The target is an iron-only hydrogenase system regulator from Thermoanaerobacteraceae, or possibly one domain of it. The site is mostly a face of β-sheet, together with an edge strand whose backbone is open for pairing.

Target sequence: MSLYIVGISVDNRSEFGVKVQEVLTKHGENIIARFGIHDSQNGSGIITLNVRGDKKFMEELAEELTAIPTVTVKYVDLK

Starting binder, an 88-residue minibinder: GEEEEEDEAEDEALLALMAGDLRFPRSVLRRLRALGVSNREIAAHAREQSAFLRAQGIPVEAVAAEEEDEVEVTQDANGTVNVFFRRR

Structure prediction before any mutation:
């Protein structure tokens, strides 16, 4: 089990932000905290997460998120 | 309680760790700690979020909130803490 910081970028937040939230809610037991910034200059959003899980879980979460159009994901293992 | 002075000292230590990064109001920091988010996790989160903002060309000062009403904190039924910063 590791602790990850996850960064998520969404360009068209009004259209795709709901889908991102649905994925995060589905995995909510592994997500300790969400930090988000609304209404950036182009309607985009930045979400960062504290995620507790193994590497397999983190890879699956990242894959689900990047499957959503405009969404990019970066994560860092804090150990 | 009398633990308010200890909380203030802890807030100052965390704010020092976050110097130059996205900063949260003290009330938000205390709320996050009460909900189980460690100071180390908060500082690491602020650092990574600041890096994402800088990569997008957005200065962290344009987003930083000085008042509690500029930051929304909620908790989902599963215990996840949500912190949202608003821009004007």

The binder lays its third helix across the sheet, meeting target Ile5, Phe35, Ile37, Ile46 and Thr48, while its second strand pairs with the target's backbone from Ile32 to Gly36. Nothing here is measured in a laboratory; structures and effects on binding are all computed predictions. Each variant carries substitutions in the binder and is compared with the baseline, the best design so far.

## Variant 1: F24M and E48L

Binder Phe24 rests against target Phe35, while Glu48, in the third helix, touches target Ile5 and forms a salt bridge with Lys74. Do F24M and E48L together predict a stronger binder or a weaker one?

Result: A stronger one is predicted, and it becomes the baseline. Leu48 gives up the salt bridge and lies against target Ile5 and Val6, while Met24 only grazes Phe35. Leucine plausibly suits this nonpolar patch, but neither substitution can be credited alone.

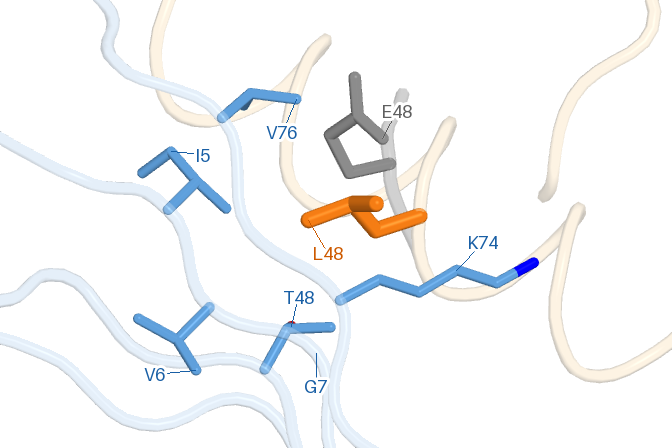
E48L, with the old side chain in gray, the new in orange, and target residues including Ile5, Val6 and Lys74 in blue. Here and below, any dashes link polar atoms that lie close in one sampled model; the discussion ignores those that don't recur across predictions.

## Variant 2: L48I and R88F

Binder Leu48 touches target Ile5 and Val6; the binder's terminal Arg88 has no lasting partner. Does L48I with R88F compromise recognition?

Result: No, predicted recognition is about the same, and the baseline stays. Ile48 meets target Ile5 and Thr48, and Phe88 just brushes Gln41. Either branched hydrocarbon seems acceptable at position 48.

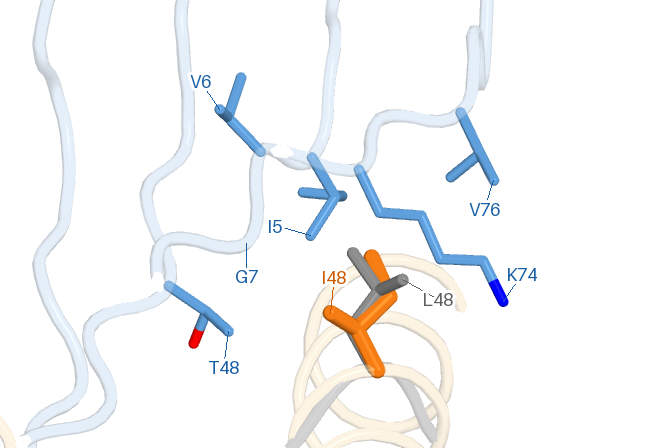
L48I beside target Ile5, Val6 and Thr48.

## Variant 3: R40M

Arg40, in the binder's third helix, hydrogen-bonds to the backbone of target Leu78. Does R40M gain or lose affinity?

Result: Neither; computed affinity is conserved, and Arg40 stays. Met40 finds no stable contact with the target, suggesting that the hydrogen bond contributes little.

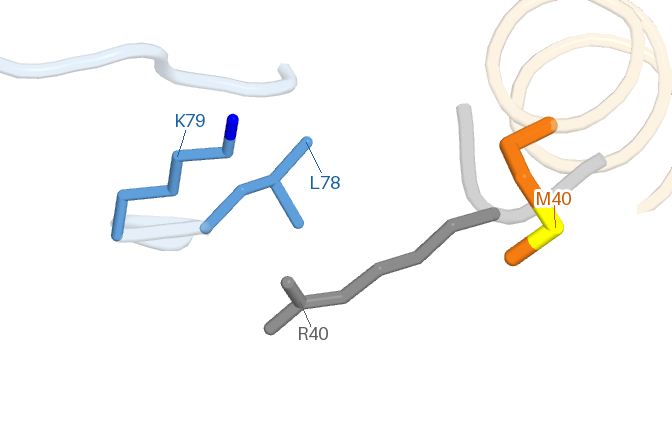
R40M near target Leu78 and Lys79.

## Variant 4: R40Q

R40Q replaces the same arginine, bonded to target Leu78, with a shorter, neutral amide. Is this binder stronger or weaker?

Result: Neither; it is predicted to bind equivalently and is set aside. Gln40 hardly reaches Leu78. With two unlike replacements tolerated, the positive charge appears dispensable.

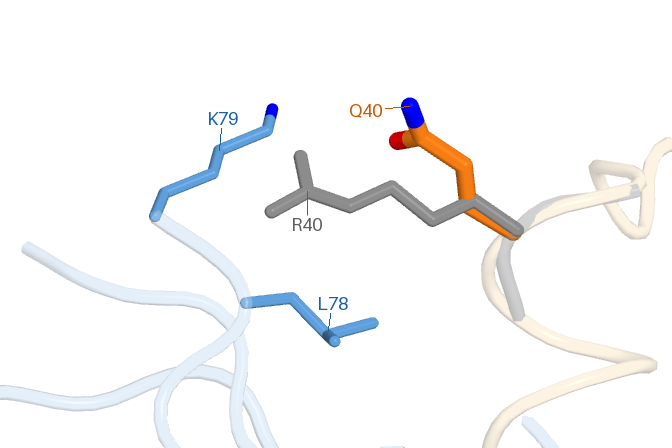
R40Q near target Leu78 and Lys79.

## Variant 5: L32K

Leu32, in the binder's second helix, leans on target Phe35. Does L32K compromise recognition?

Result: Yes, predicted recognition is severely compromised, and Leu32 stays. The variant cannot be placed reliably on the target, so its contacts are unknown. A charge may be costly beside the aromatic ring, or may disturb the binder's own hydrophobic core.

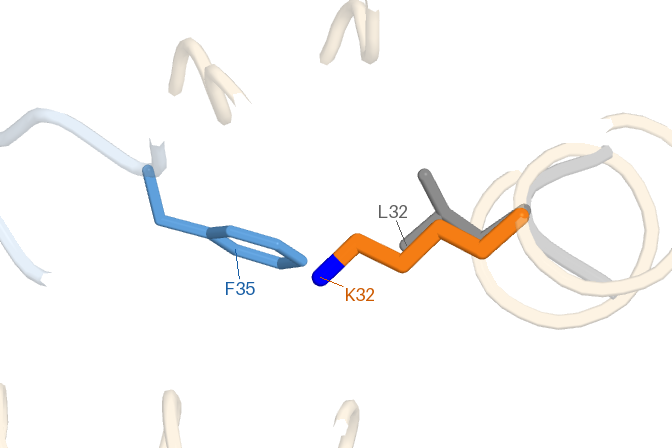
L32K beside target Phe35, with the variant laid onto the earlier design's pose.

## Variant 6: Q56R

Gln56, in the binder's third helix, hydrogen-bonds to target Ser9. Does Q56R gain or lose affinity?

Result: It gains predicted affinity and joins the baseline. Arg56 keeps the bond to Ser9 and adds a salt bridge to target Asp11, while binder Arg87 gains backbone pairing with target His38. A longer, positive side chain probably suits this spot near an acidic residue.

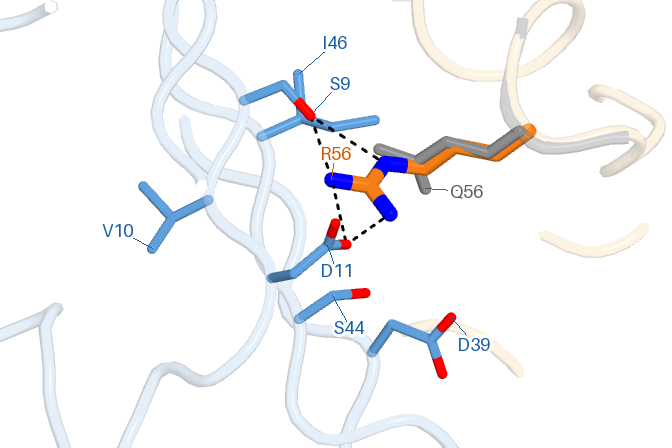
Q56R with target Ser9, Asp11 and Ile46.

## Variant 7: H45S

Binder His45, in the third helix, touches target Ile5, Phe35 and Leu49 and hydrogen-bonds to Thr48 and Asn50. Does H45S make a stronger binder or a weaker one?

Result: Neither; modelled binding is equivalent, and the baseline holds. Ser45 retains only the Phe35 contact and the Asn50 bond, so the bulk of the ring seems unnecessary.

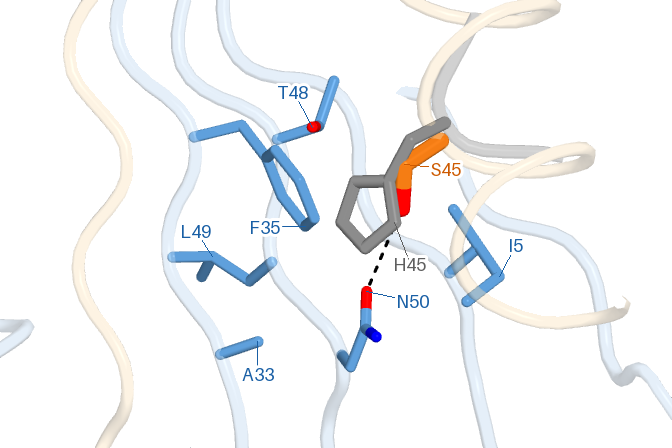
H45S among target Phe35, Thr48 and Asn50.

## Variant 8: H45N

H45N puts a small amide in place of that histidine, with its bonds to target Thr48 and Asn50. Is recognition compromised?

Result: No, predicted recognition improves, and H45N is carried forward. Asn45 keeps both bonds, still touches target Phe35, and adds a hydrogen bond to the backbone of target Leu49. Its compact donor and acceptor appear well matched to this polar spot.

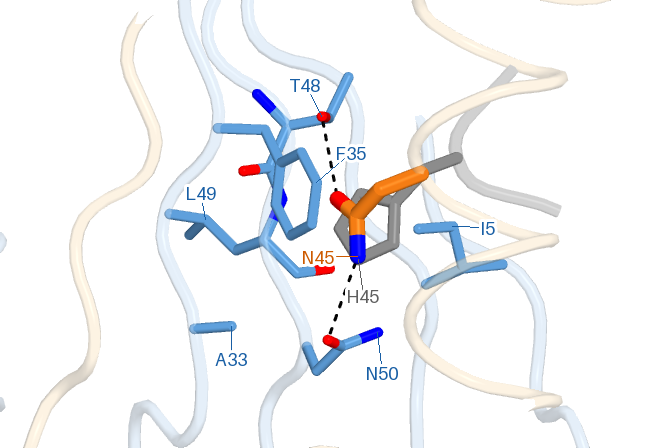
H45N among target Phe35, Thr48, Leu49 and Asn50.

## Variant 9: Q49M and F52M

Further along the helix, binder Gln49 hydrogen-bonds to target Thr48 and the Phe35 backbone, and binder Phe52 covers target Gly7 and Ile46. Does Q49M with F52M gain or lose affinity?

Result: It gains computed affinity, and both substitutions enter the baseline. Met49 spreads over target Phe35, Gly36, Ile37, Ile46 and Thr48; Met52 covers Gly7, Ile8, Ser9 and Ile46. Flexible nonpolar chains may fill the hollows above the glycines, though their separate contributions are unknown.

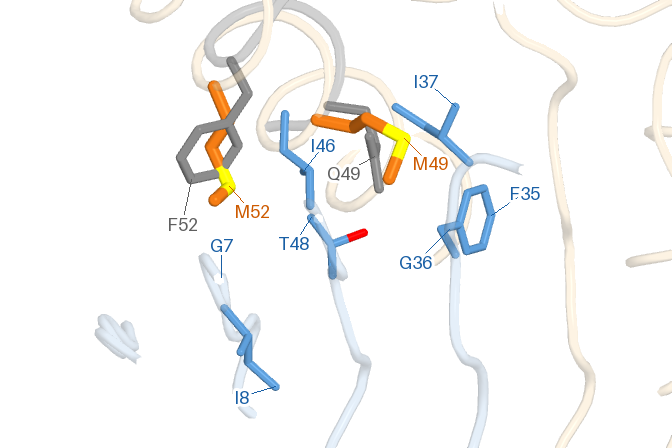
Q49M and F52M over target Gly7, Phe35, Gly36, Ile37 and Ile46.

## Variant 10: A51E

Binder Ala51 sits in the same helix without a consistent target contact. Does A51E give a stronger binder or a weaker one?

Result: Neither; predicted binding is equivalent, and Ala51 stays. Glu51 only skims target Lys74 and forms no salt bridge. Nearby opposite charges may gain little when water competes for both.

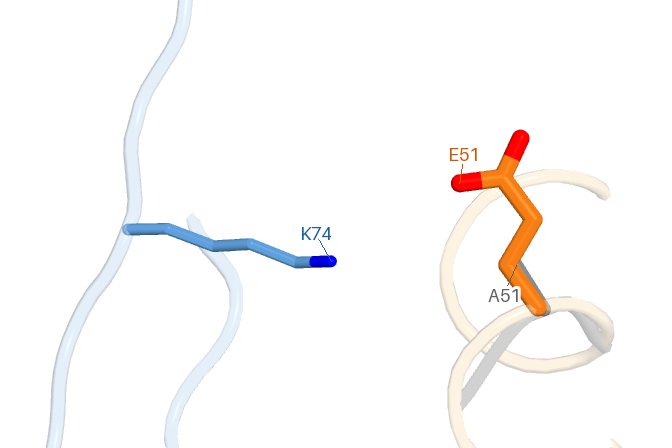
A51E near target Lys74.

## Variant 11: M49K

Binder Met49 lies over target Phe35, Gly36, Ile37, Ile46 and Thr48. Does M49K compromise recognition?

Result: Yes, predicted recognition suffers greatly, and Met49 stays. Lys49 touches only Phe35 and Thr48. Since neutral, polar glutamine is accommodated here in earlier designs, the likely extra cost is burying a charge without a partner.

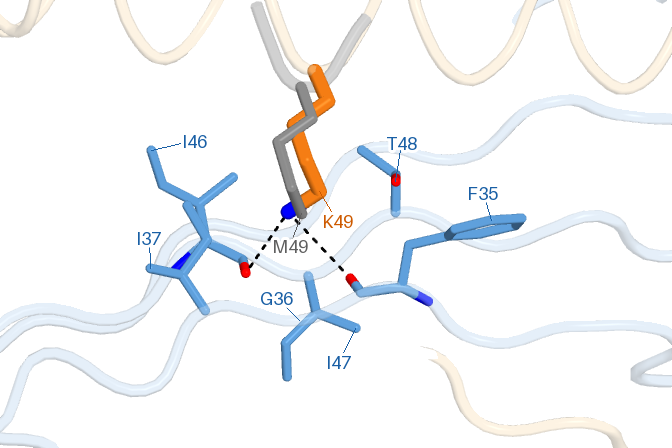
M49K among target Phe35, Ile37, Ile46 and Thr48.

## Variant 12: V63F

Val63, in a binder loop, touches target Ile37. Does V63F gain or lose affinity?

Result: It loses modelled affinity and is dropped. Phe63 still touches Ile37, while binder Arg87 loses its salt bridge to target Asp39. The larger ring may crowd this corner, but the contacts do not establish that.

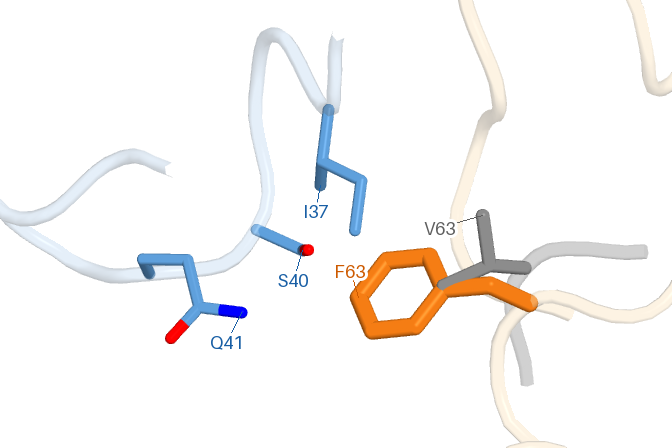
V63F near target Ile37, Ser40 and Gln41.

## Variant 13: V83Q

Val83, in the binder's pairing strand, makes backbone hydrogen bonds with target Arg34 and Gly36 and nestles against Phe35. Is the V83Q variant a stronger binder or a weaker one?

Result: A much weaker one is predicted, so Val83 stays. Gln83 keeps the same contacts, although binder Asn45 loses its bond to target Leu49 and binder Phe85 shifts from target Phe35 to Ile37. Burying an amide in place of strand-favoring valine is probably costly, even with the pairing intact.

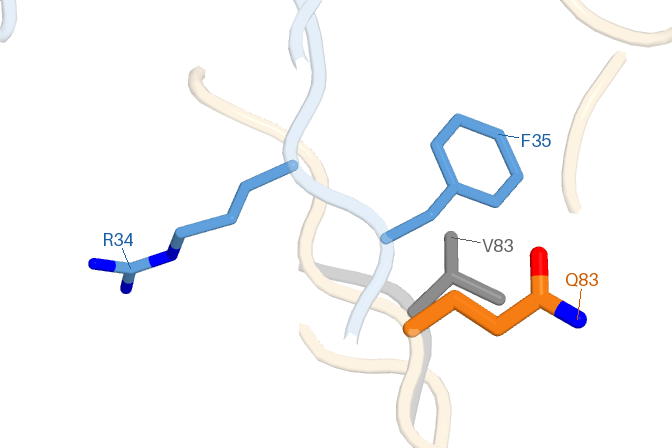
V83Q beside target Arg34 and Phe35.

## Variant 14: N45Q and N82T

Binder Asn45 bonds to target Thr48, Asn50 and the Leu49 backbone; Asn82, in the binder's pairing strand, bonds to target Arg34. Does N45Q with N82T compromise recognition?

Result: Yes, computed recognition falls sharply, and neither is kept. Gln45 holds the Thr48 and Leu49 bonds but misses Asn50, and Thr82 touches Arg34 without a hydrogen bond. Glutamine may be too long for its spot, but either substitution could be responsible.

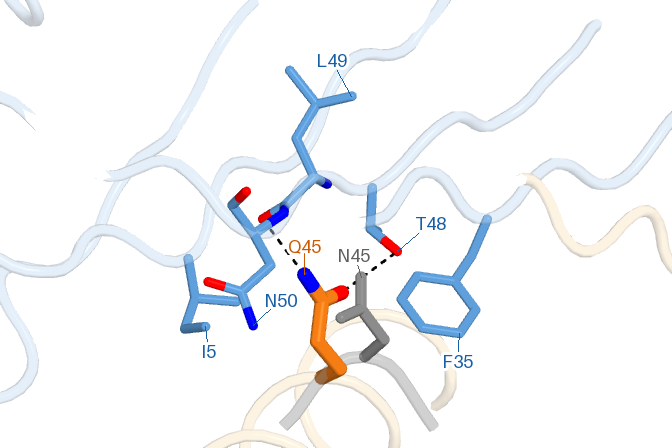
N45Q among target Thr48, Leu49 and Asn50.

## Variant 15: N78S

Asn78, in a binder loop, touches Gly28 in a target helix. Does N78S gain or lose affinity?

Result: Neither; predicted affinity is conserved, and Asn78 stays. Ser78 bonds to the Gly28 backbone and also touches target Glu29. At the rim, such a bond may simply replace one with water.

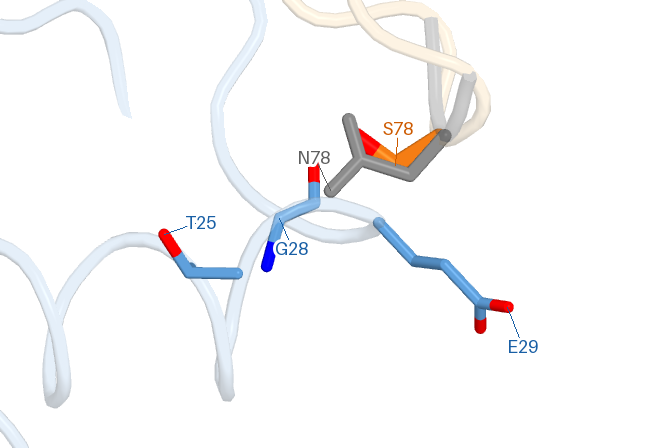
N78S near target Thr25, Gly28 and Glu29.

## Variant 16: F84Y

Phe84, in the binder's pairing strand, lies against target Gly36 and His38. Does F84Y strengthen or weaken binding?

Result: Neither; modelled binding is equivalent, and Phe84 stays. Tyr84 keeps those contacts and hydrogen-bonds to target Arg34, but binder Asn82 loses its own bond to that arginine. The two changes may cancel.

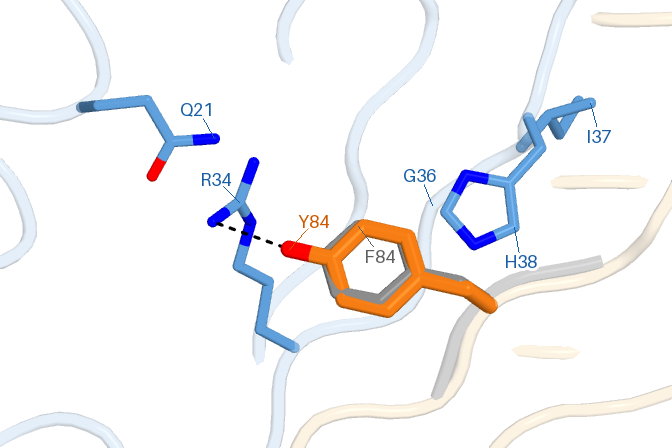
F84Y with target Arg34, Gly36 and His38.

## Variant 17: E72D

Glu72, in the binder's first strand, hydrogen-bonds to target His38. Does E72D compromise recognition?

Result: No, predicted recognition is unaffected, and the baseline holds. The shorter Asp72 loses touch with the target, while binder Arg56 gains a bond to target Ser44. The His38 bond seems minor or readily offset.

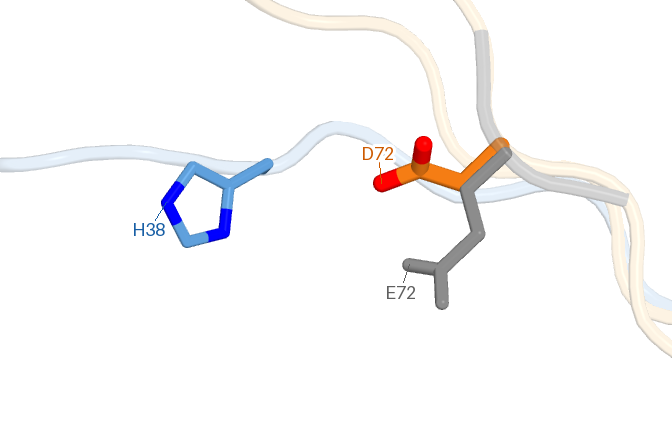
E72D near target His38.

## Variant 18: L53I and F84M

Leu53, in the binder's third helix, meets target Ile37 and Ile46, and binder Phe84 meets target Gly36 and His38. Does L53I with F84M gain or lose affinity?

Result: Neither; computed affinity is conserved, and the pair is set aside. Ile53 loses Ile46, while Met84 adds Ile37. Both positions may tolerate other nonpolar shapes, or their effects may offset each other.

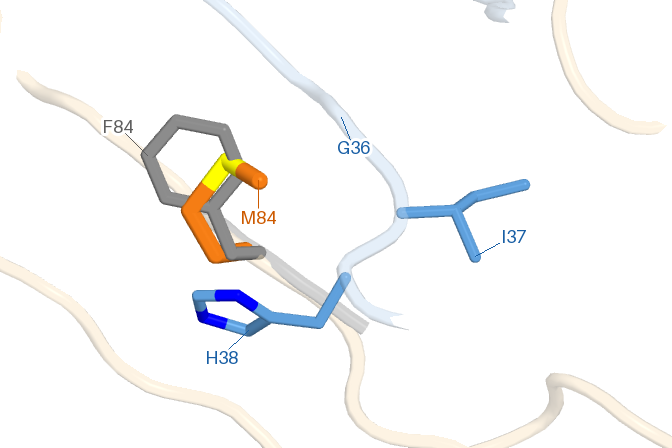
F84M against target Gly36, Ile37 and His38.

## Variant 19: N45I

Binder Asn45 touches target Phe35 and bonds to Thr48, Leu49 and Asn50. Does N45I make a stronger binder or a weaker one?

Result: A weaker one is predicted, and Asn45 stays. Ile45 contacts target Ile5, Phe35 and Thr48, but its side chain cannot hydrogen-bond. Nonpolar contact apparently fails to compensate for leaving those polar groups without their partner.

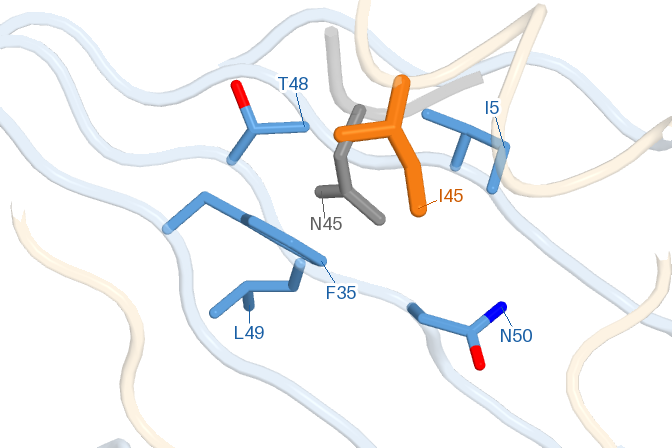
N45I among target Ile5, Phe35, Thr48 and Asn50.

## The final design

The best design is variant 9, which carries F24M, H45N, E48L, Q49M, F52M and Q56R. It is predicted to bind far better than the starting design, with a confidently modelled interface.

Final sequence: GEEEEEDEAEDEALLALMAGDLRMPRSVLRRLRALGVSNREIAANARLMSAMLRARGIPVEAVAAEEEDEVEVTQDANGTVNVFFRRR

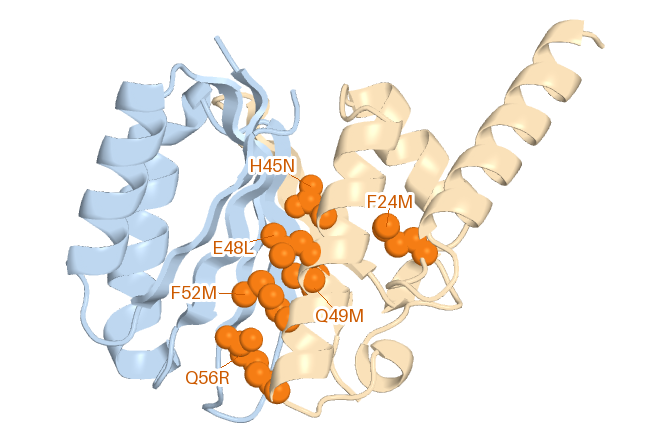
The final complex, with the target pale blue, the binder pale orange, and side chains that differ from the start as orange spheres.

## What does this target want from a binder?

The predictions favor a largely nonpolar helix face over the target's sheet: leucine or isoleucine at binder position 48, methionines at 49 and 52, and a branched hydrocarbon at 53. Arginine is favored over glutamine at 56, near target Ser9, although its salt bridge to Asp11 does not persist in the final model.

Binder position 45 favors a polar side chain that can bond to target Asn50. Histidine, serine and asparagine all do so, and asparagine, which also engages target Thr48 and the Leu49 backbone, fares best.

Along the sheet's edge, the favored designs pair binder residues 81, 83, 85 and 87 with the target's backbone and hold Val83 against target Phe35. Binder positions 40, 51, 72, 78 and 84 tolerate the substitutions tried, and adding or removing a hydrogen bond among them changes predicted affinity little.

The predictions argue against lysine at binder position 32 or 49 and glutamine at 83, all neighbors of target Phe35. They also disfavor a bulky ring at 63 and a purely nonpolar side chain at 45.